Scientist: The target is a bacterial killer suppression protein, with this sequence: MEIRAKGKLKAALESEAECKRQYGSDMTKKIMLRQNVLRAAGSLADFWPPNSGPERCHELKGDLAGTFSIDLKQPFRLLFVPIEESPPSDRSDEQSRWTSITKVEIVGIEDTHG

The starting design is an 85-residue minibinder: SLPAIEVLAGILEFIAAPYPDDEDDFEALDDAIYAAAPRLKKEDTSEEEKQALKKQAKRRAKALKKKGEKKKVKLVNLMIKKLSQ

Co-folded model of the target and the binder:
């Protein structure tokens, strides 16, 4: 998949040294691993079903609907959103939607208290 | 998005890095290799590119084997197998 980021987050994701400075060595390992895993995937459907595998990939609910989460070092998550989704002219099932997601923007590295 | 050969090269360098490992990391890396490998044919990756990465992977596997890194060796051998298909 294609992955993008902006601003300060982009700087950390593109530099191991900067990532270590901001997040420490163990988190940097997880961040680099999850980026490799996202890049290797053909689409988000490679992580189907939700909450499966070591990534525990799932869509967030409520005010954060449309944002996806994969696990880093607990309790931290890598958050991302789809880029250039096809218009939902033919909404079938959730697995088919995940197949259409081939480009994402990383939007956060967050502690989810939930 | 990056060509699959470059994705596999990045995974090889990640495996070779002196990071602490855990069981979930090995499962994730195995899945990533399986996900990227079919793209090699789809993208018409040259035999020259595949052979170049395969040589690097074989050198990494030998070094990892000397260090007793059995699980990392298994991942690199999976990559070599996929590059030979």

Where do they meet?

Colleague: Mostly along a helical stretch of the target, from Lys29 to Ala40. The binder's first helix lays Val7, Ile11 and Phe14 along it, while the second brings Ala28, Leu29, Ala32 and Ala36 against target Leu33, Val37 and Ala40. Acidic binder residues pair with target Lys29 and Lys30, and a target loop carrying Pro54 flanks the site. All structures and outcomes here are computed predictions, with no binding measurements behind them.

Scientist: What happens on swapping binder alanine 28 to asparagine?

Colleague: Ala28, in the second helix, rests against target Leu33. The variant ranks far worse than the start, and no reliable binding arrangement emerges. Asparagine is larger and polar, so it probably fits badly in a space suited to a methyl group.

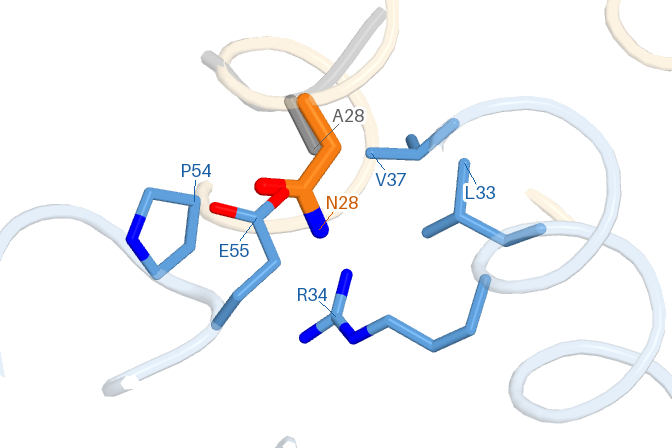
Alanine 28 to asparagine, overlaid on the earlier pose, with the old side chain gray, the new one orange, and target residues including Leu33, Val37 and Pro54 blue. The close-ups each come from a single predicted structure, whose polar contacts are dashed; the text goes by what most predictions agree on, which may be fewer bonds.

Scientist: And valine 7 to asparagine, in the first helix?

Colleague: Val7 lies against target Arg39 and Ala40. Predicted affinity falls sharply, and the binder cannot be placed with confidence. The side chains are similar in size, which suggests that valine's hydrophobic surface is what matters.

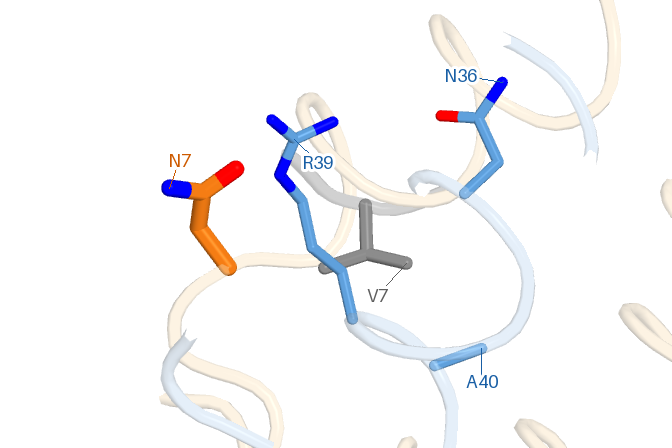
Valine 7 to asparagine, overlaid on the earlier pose beside target Asn36, Arg39 and Ala40.

Scientist: How does alanine 36 to threonine fare?

Colleague: Ala36, in the second helix, touches target Ala40. This variant is a much poorer predicted binder, with an uncertain position on the target. Threonine branches close to the backbone, so it may crowd the contact, and it also suits a helix less well than alanine.

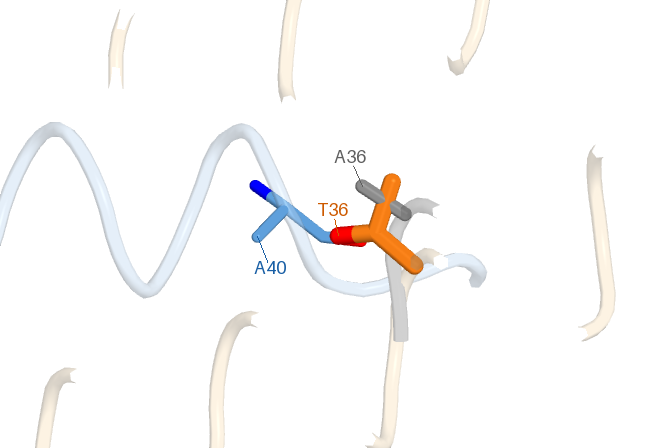
Alanine 36 to threonine, with target Ala40.

Scientist: What about alanine 32 to serine, a turn earlier?

Colleague: Ala32 sits against target Val37. The swap is computed to be strongly unfavorable, leaving no dependable picture of the complex. Serine adds only a hydroxyl, but burying that group beside valine probably costs it hydrogen bonds to water without offering replacements.

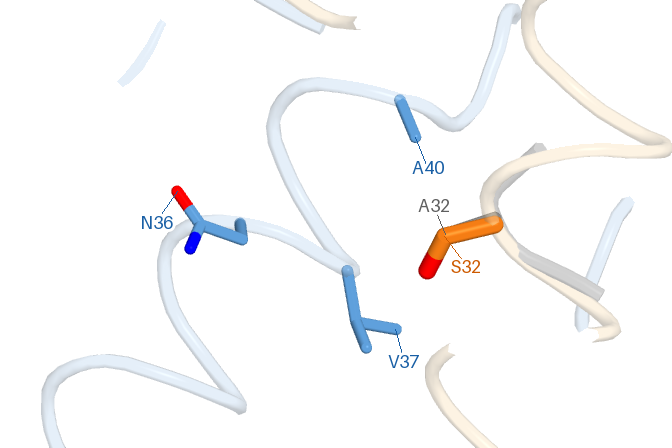
Alanine 32 to serine, with target Asn36, Val37 and Ala40.

Scientist: What does changing the binder's arginine 39 to glutamate do?

Colleague: This second-helix arginine hydrogen-bonds to the backbone of the target's own Arg39. The swap is predicted to destabilize the complex greatly, and the new contacts cannot be trusted. Glutamate is shorter and cannot donate a hydrogen bond to a backbone carbonyl, which may explain the loss.

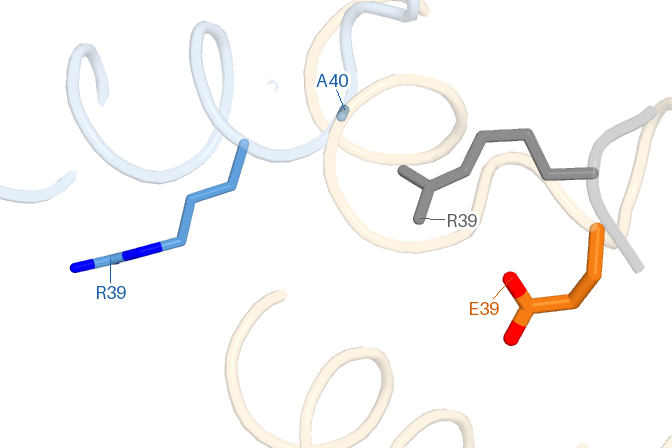
Binder arginine 39 to glutamate, overlaid on the earlier pose beside target Arg39 and Ala40.

Scientist: And glutamate 27 to tryptophan?

Colleague: Glu27, early in the second helix, leans on target Pro54. The variant ranks worse. Although aromatic rings often stack well on proline, this tryptophan finds no consistent contact with the target. It seems to give up glutamate's packing and supply nothing in return.

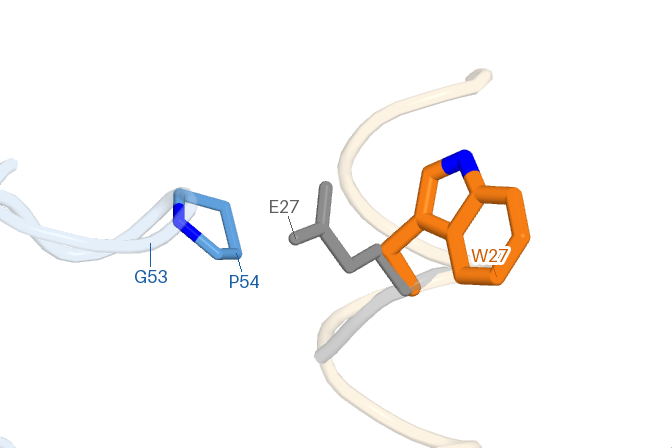
Glutamate 27 to tryptophan, with target Gly53 and Pro54.

Scientist: How about aspartate 24 to proline?

Colleague: Asp24, near the start of that helix, also touches target Pro54. Predicted affinity falls steeply, with no convincing placement of the binder. Proline restricts the backbone and might shift the neighboring interface residues, though losing the aspartate itself could also matter.

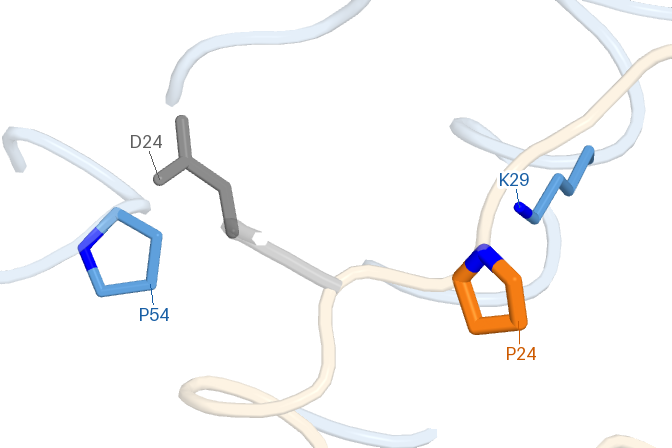
Aspartate 24 to proline, overlaid on the earlier pose beside target Lys29 and Pro54.

Scientist: In the loop between those helices, what comes of aspartate 22 to glutamine?

Colleague: Asp22 forms a salt bridge with target Lys30. The variant is a poorer predicted binder. Glutamine only grazes the lysine, and a neutral amide presumably cannot replace the attraction between opposite charges.

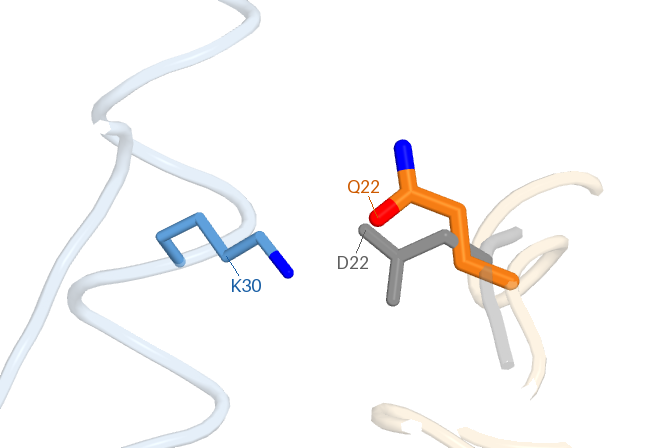
Aspartate 22 to glutamine, with target Lys30.

Scientist: What about isoleucine 11 to glutamate?

Colleague: Ile11, in the first helix, presses against target Asn36. This ranks far worse, and how the proteins would meet becomes unclear. Although Asn36 is polar, its neighbors include Met32, Leu33 and Val37, so glutamate probably brings an unpaired charge into largely hydrophobic surroundings.

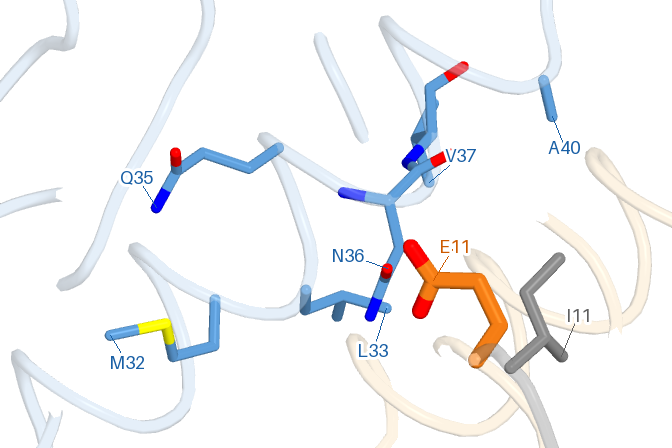
Isoleucine 11 to glutamate, overlaid on the earlier pose near target Met32, Leu33, Asn36 and Val37.

Scientist: And aspartate 25 to glutamine?

Colleague: From the second helix, Asp25 makes salt bridges with target Lys29 and Lys30 and touches Leu33. The swap is computed to be highly unfavorable, yielding no credible bound arrangement. Losing the negative charge beside those lysines is the likely cause. The starting design remains the best design so far.

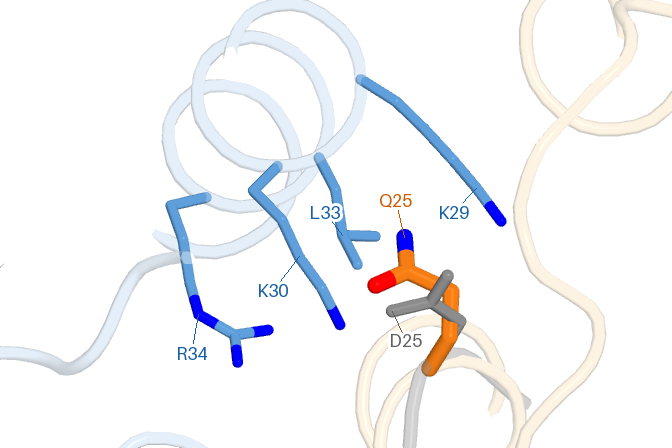
Aspartate 25 to glutamine, overlaid on the earlier pose beside target Lys29, Lys30, Leu33 and Arg34.

Scientist: What happens with proline 38 to arginine?

Colleague: Pro38 lies in the second helix and has no lasting contact with the target. The variant ranks far better and becomes the best design so far. Arg38 forms a salt bridge with target Asp46. Elsewhere, binder Ser1 gains contact with target Met1 and binder Arg39 with target Gly42, while binder Ala36 loses touch with target Ala40. The new charge pair probably helps, and removing proline, which interrupts backbone hydrogen bonding, may also steady the helix. This swap cannot separate those effects.

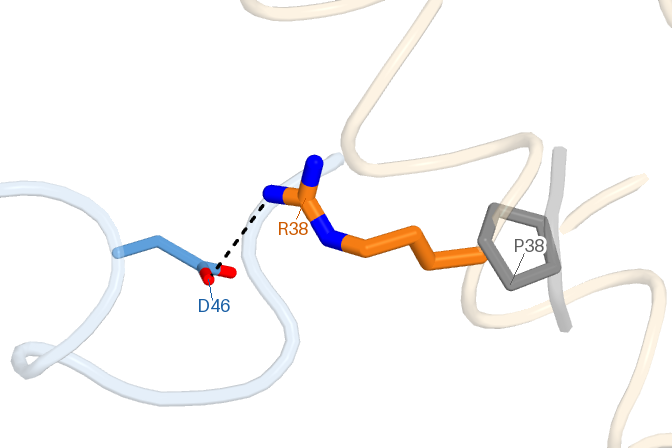
Proline 38 to arginine, with target Asp46.

Scientist: With Arg38 carried forward, how does alanine 28 to leucine do?

Colleague: Ala28 still rests on target Leu33. Against the best design so far, predicted affinity falls a long way, and the binder has no well-defined position. Leucine is hydrophobic yet fares badly, as asparagine does, so limited room is the simplest explanation for both.

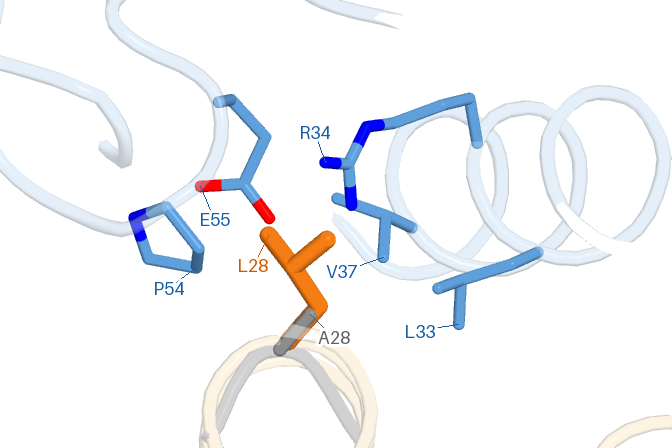
Alanine 28 to leucine, overlaid on the earlier pose near target Leu33, Val37 and Pro54.

Scientist: And aspartate 25 to isoleucine?

Colleague: Asp25 pairs with target Lys29 and Lys30 while lying against Leu33. The variant is a far poorer predicted binder, with a structure too uncertain to read contacts from. Isoleucine could in principle pack against leucine, but like glutamine it lacks the charge that this position appears to need.

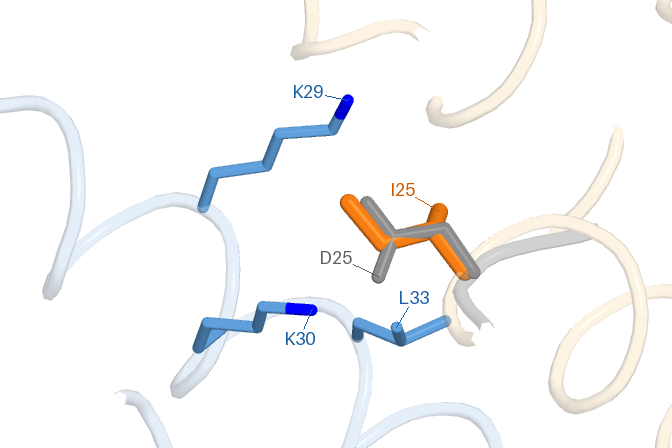
Aspartate 25 to isoleucine, overlaid on the earlier pose beside target Lys29, Lys30 and Leu33.

Scientist: What does aspartate 31 to asparagine do?

Colleague: Asp31, in the second helix, sits close to target Glu55, which is also negative. The swap is predicted to stabilize the complex, and it joins Arg38 in the best design so far. Asn31 merely brushes target Pro54, so the gain probably comes from relieving repulsion while keeping nearly the same shape.

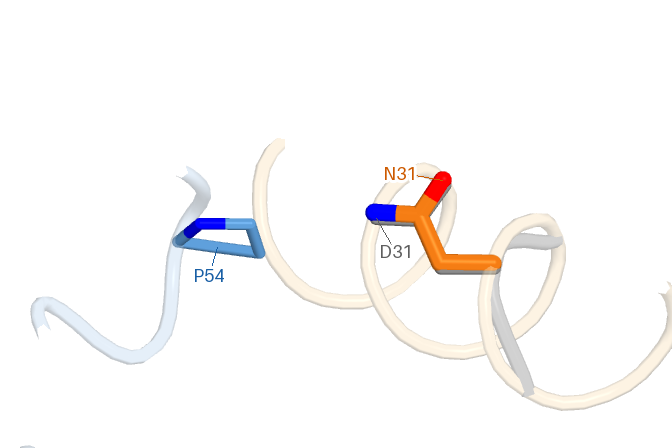
Aspartate 31 to asparagine, with target Pro54.

Scientist: On that design, what about tyrosine 19 to glutamine?

Colleague: Tyr19, in the binder's loop, hydrogen-bonds to target Glu16 and lies against Lys29. Predicted affinity is about unchanged, and the swap is not kept. Glutamine retains the Lys29 contact without the hydrogen bond, suggesting that neither that bond nor the aromatic ring contributes much.

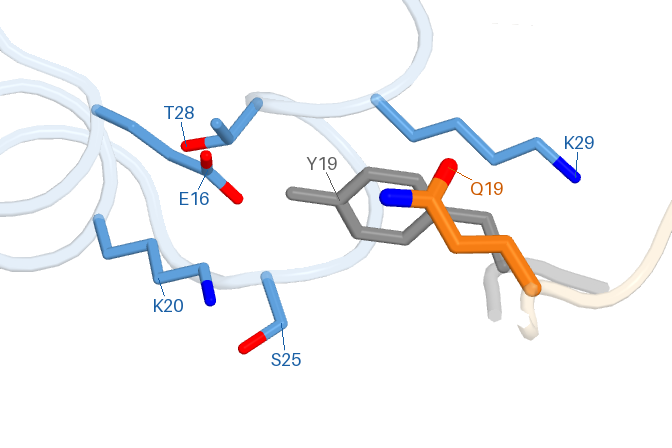
Tyrosine 19 to glutamine, with target residues including Glu16, Lys20 and Lys29.

Scientist: And tyrosine 19 to aspartate?

Colleague: This replaces the same tyrosine, with its contacts to target Glu16 and Lys29. The variant ranks about level with the best design so far, which keeps Tyr19. Aspartate puts a negative charge near Glu16, but it still touches Lys29 and makes a backbone hydrogen bond with it. Those effects may offset each other, or this loop position may simply be tolerant.

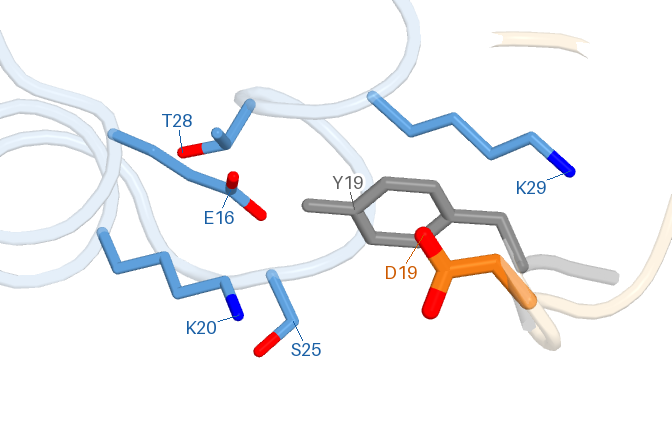
Tyrosine 19 to aspartate, with target residues including Glu16, Lys20 and Lys29.

Scientist: Which design ranks best overall?

Colleague: The one combining proline 38 to arginine with aspartate 31 to asparagine. It ranks far better than the start, and its interface is predicted with confidence. Its sequence is: SLPAIEVLAGILEFIAAPYPDDEDDFEALDNAIYAAARRLKKEDTSEEEKQALKKQAKRRAKALKKKGEKKKVKLVNLMIKKLSQ

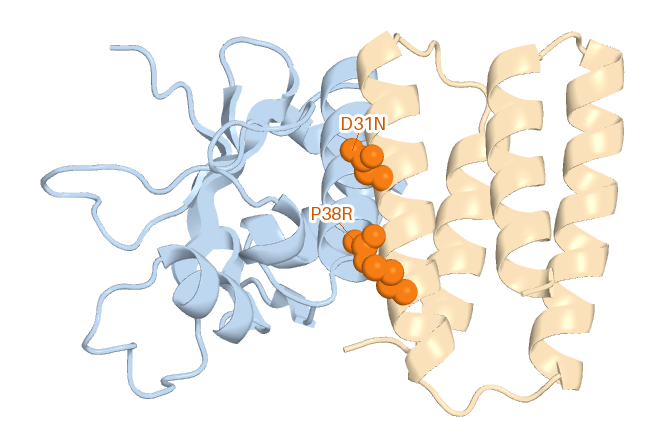
The whole final complex, with the target pale blue, the binder pale orange, and the changed binder side chains, Asn31 and Arg38, as orange spheres.

Scientist: So what does this target want from a binder?

Colleague: The predictions favor a close, nonpolar fit along the target helix. That means hydrophobic side chains at binder positions 7 and 11, and small alanines at 28 and 32, facing target Leu33 and Val37. Alanine is also preferred to threonine at 36 in the starting design, although its target contact is absent from the final one.

Around that core, they favor matched charges: binder Asp22 and Asp25 at the target's Lys29 and Lys30 patch, arginine at 38 for target Asp46, and neutral asparagine at 31, where aspartate lies near target Glu55. They also favor keeping binder Arg39 for its hydrogen bond to the target backbone, and Asp24 and Glu27 against target Pro54. Binder position 19 accepts tyrosine, glutamine or aspartate about equally.

The changes predicted to be worth avoiding are polar or charged groups in the nonpolar core, extra bulk at binder position 28, tryptophan at 27, proline at 24 or 38 in the second helix, and loss of the negative charge at 22 or 25.